User: How can a small helical binder grip a surface that mixes exposed hydrocarbon with charged side chains and backbone groups otherwise satisfied by water? The target is the bacterial transcription elongation factor GreA.

Target sequence: MGVQELYISQQGLENLKRELEELKQQRVEITEKIKDAREFGDLSENAEYQEAKTKQSFIEGRIEEIEATLKMAKVIDAKNNANGEISVGSTVVVDGTGREVTYQIVGSNEVSPEEGKISNESPLGVALMGHRAGDRVMVPMADGEEREYLIVKVS

Starting binder: MSPELRRMRKGFVEKAPIAGPSQNKLLLGALKEIIRELERSGQREAAERFRKLYESYKKMVERMQ

This is the structural model for those sequences.
């Protein structure tokens, strides 16, 4: 209900600042790409425009999350990997589509899907929390179905 | 629906389970823009498929909140 305190390592803080700068550069590039695509307005340009809008939404969301984290974060040392349960910071290998995918569970303000960093508040992140290698979890998908994910490895 | 649009739709389906709360709002916004553009271009079948996805995704997000 109130503001949650966010704790982060010194290295984590530096990584977020670096990522923020990279995202701001990407924002400039995607904005220009969207402006250029708007000028042409045909089917092939429409698909490129829609891909750019999707990327823009991820970039803007991530920037907002990092900025909020930087405003509220407190620097600490945190190590949470003692008993093989998935927690924030865990690296998890899952199989839900017939191939293995590696994710790292992070706080919502360190999310980077392109780097495999997913929020502990995402549907998959929520489903994984507290489980162990060998468990199977059901994850809601955008199309209204659920997908079973096998947890292959936790580190 | 074209291969490009099928790939794009699949992208939303696959991105939604890994998206955090703030990104859900932006992804739903992006879906609305895609639907609008498809309707403008007369691609009604594709627009309907994306609209069904939008409504399903919106319901998923509301259940998570």

Advisor: It has to cover nonpolar surface while replacing the hydrogen bonds it takes from water. All structures here are models, and the binding effects estimated from them have not been tested experimentally.

User: What do the binder mutations R9Y and M64Y do together?

Advisor: They are predicted to stabilize the complex. Y9, in helix 1, only grazes target D143, as arginine did. Y64, in helix 3, keeps methionine's contacts with target P123 and V126 and adds P140. Elsewhere, binder P17 gains a backbone hydrogen bond to target S122. Broader nonpolar coverage may help, though neither mutation is isolated. Both enter the parent sequence, the best design so far.

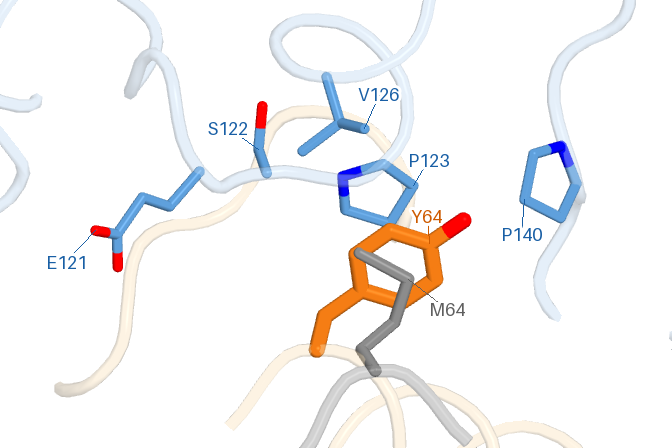
M64Y near target P123, V126 and P140, with the old side chain gray, the new one orange and target residues blue. Throughout, dashed lines are the polar contacts of just the one model drawn; the text follows the consensus of the predictions, so the two can differ.

User: What about P17A, in helix 1?

Advisor: This variant is also predicted to stabilize the complex, and becomes the parent sequence. Alanine retains the backbone hydrogen bond with target L124 and the contact with M141, but gives up S122 and V139. The binder shifts, bringing its P21 against target E121. Removing proline's ring may let the helix settle more comfortably, although the contacts alone do not explain the gain.

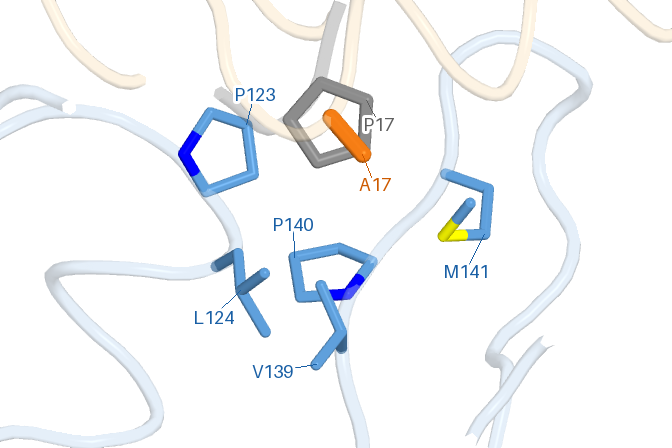
P17A beside target L124, V139 and M141.

User: And I18Y, next door?

Advisor: The prediction is strong destabilization. Isoleucine nestles against target Y103, I118 and L124. Tyrosine keeps the first two but trades L124 for P113 as the binder moves. This hydrophobic patch seems to suit a branched aliphatic side chain better than a long, flat ring.

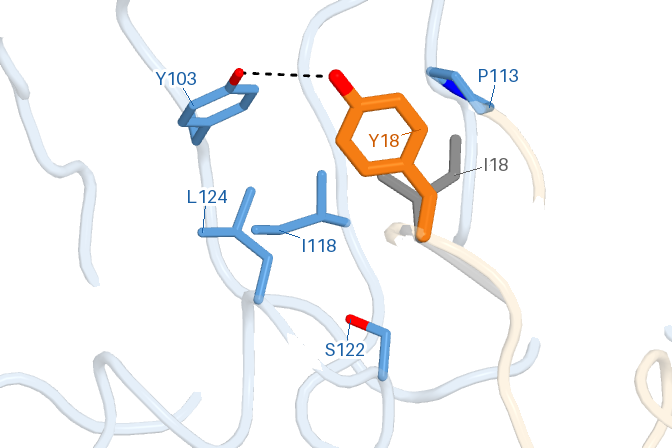
I18Y near target Y103, P113, I118 and L124, with the old binder overlaid on the new pose.

User: How does V13Q with Q23E fare?

Advisor: Predicted stability is essentially unchanged, so the parent sequence stays. In helix 1, Q13 loses valine's contact with target M141 but hydrogen-bonds to the D143 backbone, perhaps an even exchange. In helix 2, E23 skims target V111 and P113 just as glutamine does.

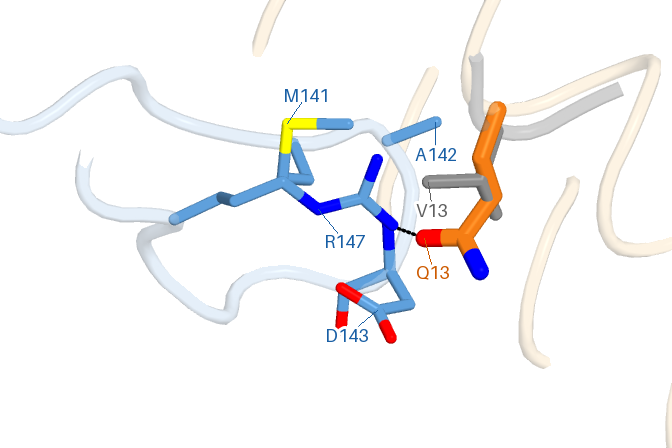
V13Q beside target M141 and D143.

User: What happens with F12Y, V13H and Q23M?

Advisor: Together they are predicted to destabilize the complex severely. In the parent sequence, F12 brushes target A142, V13 rests against M141 and D143, and Q23 is peripheral. The variant cannot be placed reliably, so its contacts are unknown and no single mutation can be blamed.

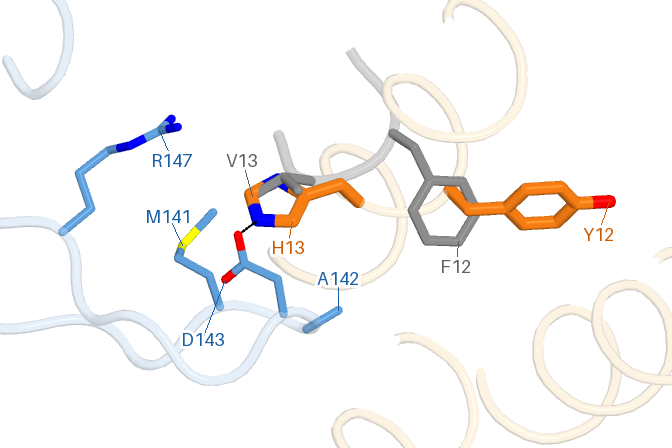
V13H and F12Y near target M141, A142 and D143.

User: And F12Y paired with A16K?

Advisor: A large loss of stability is predicted, again with no dependable binding arrangement. Binder A16 lies in helix 1, close to target P123 and A142. A long, charged lysine might crowd that space, but the hydroxyl added at position 12 could also be responsible.

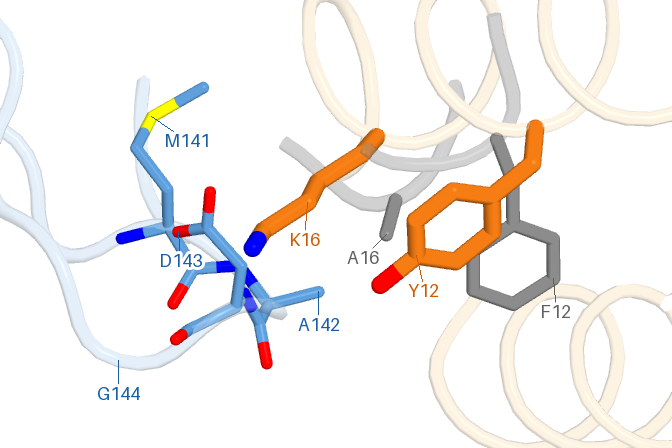
A16K and F12Y near target M141, A142 and D143, overlaid on the earlier pose.

User: What does A17Y do?

Advisor: It is predicted to destabilize the complex greatly. Alanine sits against target M141 with its backbone bonded to L124, whereas the tyrosine variant finds no convincing placement. Since proline and alanine both fit, the likely problem is bulk where the backbones meet.

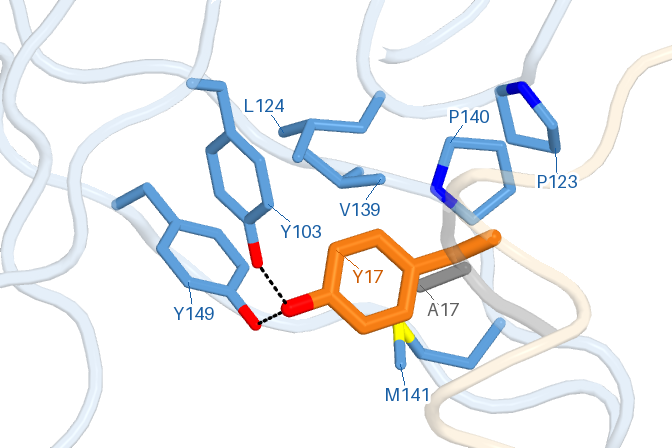
A17Y among target P123, L124, V139 and M141.

User: What about V13K with S56F?

Advisor: Marked destabilization is predicted, and the binding geometry becomes uncertain. Serine 56, in helix 3, hydrogen-bonds to the backbone of target A142 and G144, which phenylalanine's side chain cannot do. Lysine also puts a charge where valine meets target M141. Either could be costly.

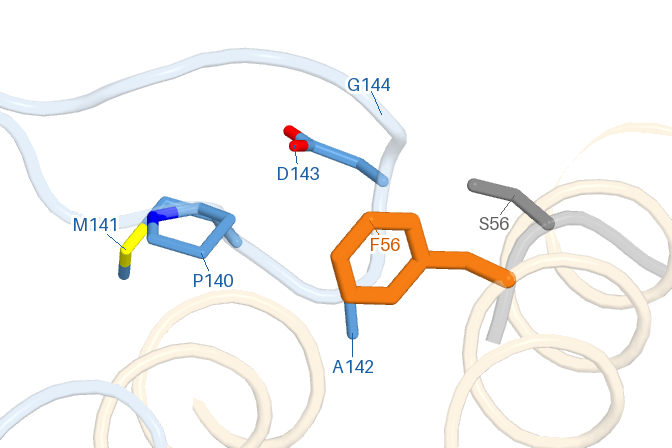
S56F near target A142, D143 and G144, overlaid on the earlier pose.

User: And A19K, in the loop after helix 1?

Advisor: This mutation is predicted to destabilize the complex. Alanine lightly touches target S122 and P123, while lysine reaches P113. Binder F12 gains contact with target A142, but I18 loses L124. Loosening that hydrophobic fit may outweigh the additions.

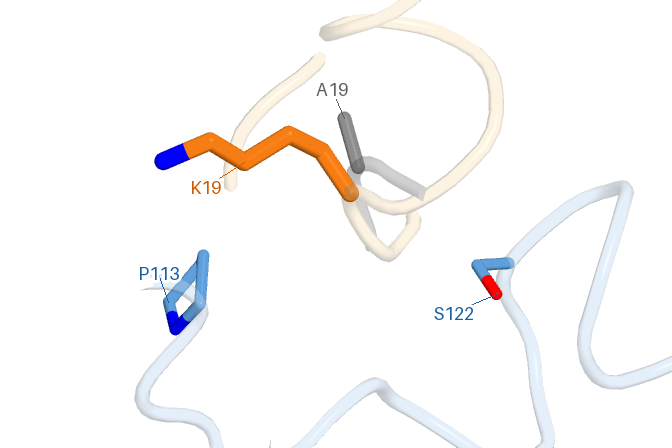
A19K near target P113 and S122.

User: How do F12Y, E14R and A16E behave together?

Advisor: They are predicted to destabilize the complex sharply, leaving no trustworthy model of the interface. Binder E14, in helix 1, forms a salt bridge with target R147, so arginine could bring repulsion. E16 adds charge near nonpolar target P123 and A142, and F12Y is present too, so the cause is unresolved.

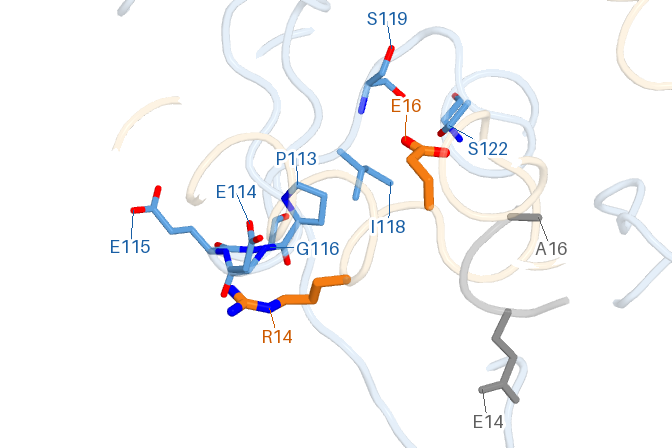
E14R and A16E overlaid on the earlier pose, with target P113, E114, E115 and S122 drawn.

User: What about I18H and L53N?

Advisor: Predicted stability falls steeply, and the binder's position is unclear. Both mutations make hydrophobic residues polar: I18 at the patch around target L124, and L53, in helix 3, against target A142 and D143. Burying polar groups without partners is a plausible penalty.

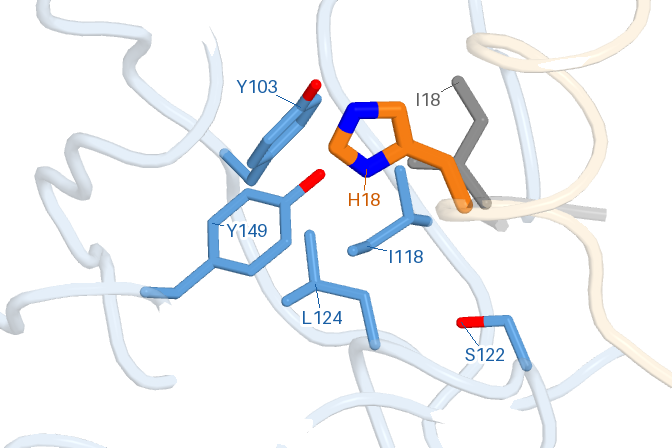
I18H near target Y103, I118 and L124, overlaid on the earlier pose.

User: And E14Q alone?

Advisor: It is predicted to leave stability about the same, and is not carried forward. The salt bridge with target R147 gives way to a glancing contact. That ion pair appears dispensable, perhaps because water competes well for both charges.

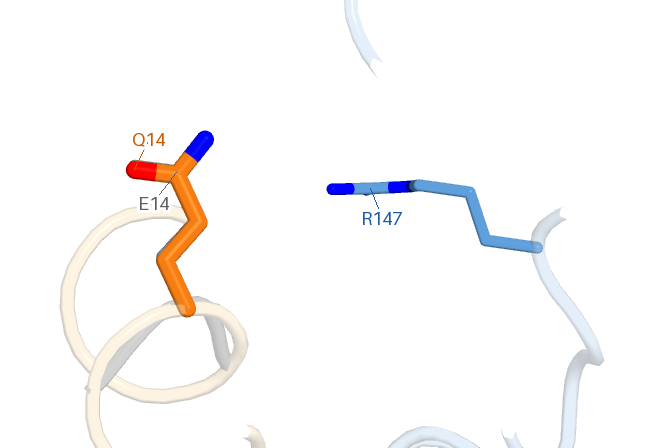
E14Q and target R147, with the old binder overlaid on the new pose.

User: What do Y9L and S56G do?

Advisor: The pair is predicted to destabilize the complex. Y9 lies against target D143 in the parent sequence, but leucine makes no lasting contact. Glycine loses serine's hydrogen bonds to target A142 and G144. The binder shifts, and Y57 loses its backbone bond with A142, suggesting a looser hold on this target loop.

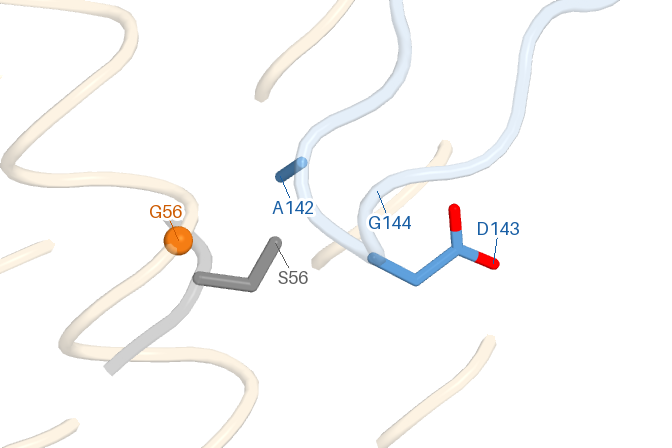
S56G beside target A142, D143 and G144.

User: And S56G with E14N and L53A?

Advisor: Here the predicted destabilization is large. N14 still hydrogen-bonds to target R147, but A53 and G56 scarcely reach A142, and binder Y57 again loses its backbone bond. Trimming both helix 3 side chains probably strips support from the target loop, though their shares cannot be separated.

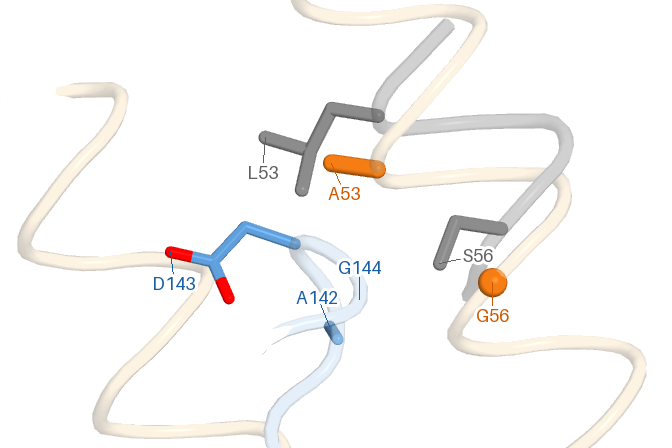
S56G and L53A beside target A142, D143 and G144.

User: What about A16N with S56V?

Advisor: This combination is predicted to destabilize the complex substantially. Both new side chains contact target A142, but valine has no hydroxyl to bond with the loop. As the binder moves, its L53 leaves target D143 and its Y57 leaves A142. The new contacts apparently cannot replace the lost hydrogen bonds.

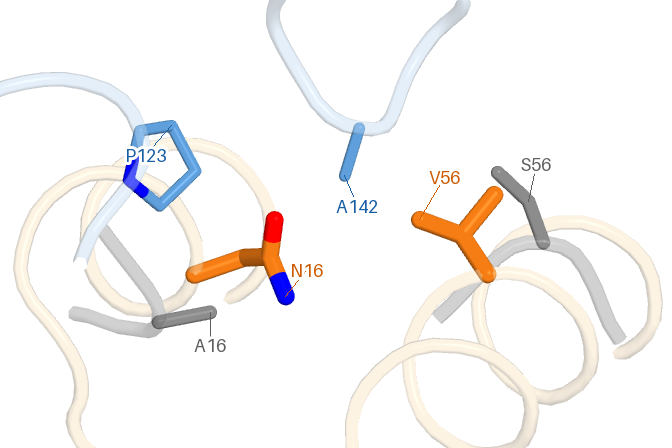
S56V and A16N near target P123 and A142, with the old binder overlaid on the new pose.

User: How do G20P, K59R and Y64M fare?

Advisor: They are predicted to stabilize the complex, and all enter the parent sequence. Loop residue G20 only skims target S119 and S122, whereas proline rests against V111 and may stiffen the loop. Y64 has drifted out of steady contact by this stage, and restoring methionine recovers target P123. Position 59, in helix 3, stays clear of the target with either side chain. No mutation can take sole credit.

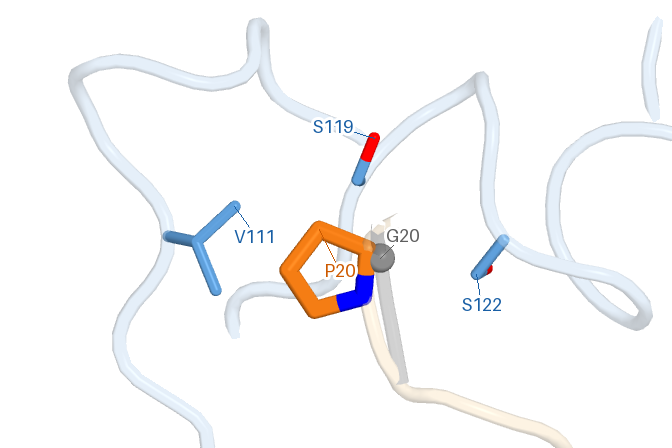
G20P near target V111, S119 and S122.

User: Which design is best overall, and what does this target want?

Advisor: The best is that last variant, carrying R9Y, P17A, G20P and K59R. It is predicted to form a much more stable complex than the start, with a confidently modeled interface.

Final binder: MSPELRRMYKGFVEKAAIAPPSQNKLLLGALKEIIRELERSGQREAAERFRKLYESYKRMVERMQ

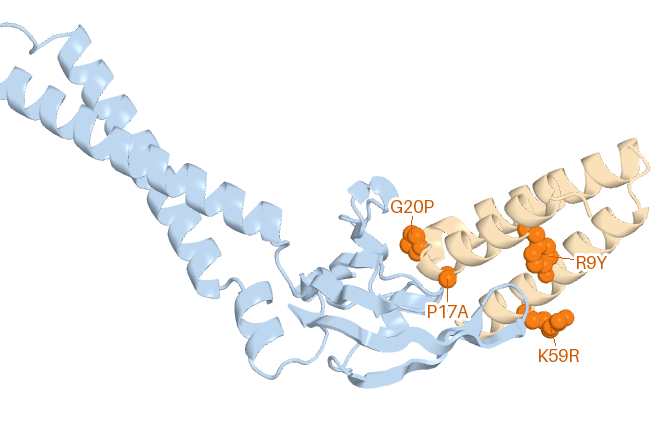
The final complex, with the target pale blue, the binder pale orange and side chains that differ from the start as orange spheres.

The predictions favor a small alanine at binder position 17, where the backbone bonds to target L124, and an aliphatic isoleucine at 18, against Y103, I118 and L124. Along the target loop from M141 to G144, they favor hydrophobic L53, the small hydroxyl side chain of S56 and the backbone bond from Y57, although 53 and 56 change only alongside other mutations. Binder Y9, F12 and V13 flank that loop, M60 and M64 cover target P123, and P20 meets V111. Glutamine is tolerated at 14, and at 13 when paired with Q23E.

The predictions argue against tyrosine at 17 or 18 and lysine at 19. With less certainty about the cause, they also disfavor combinations that add F12Y, enlarge A16, make I18 and L53 polar, or remove the hydroxyl of S56.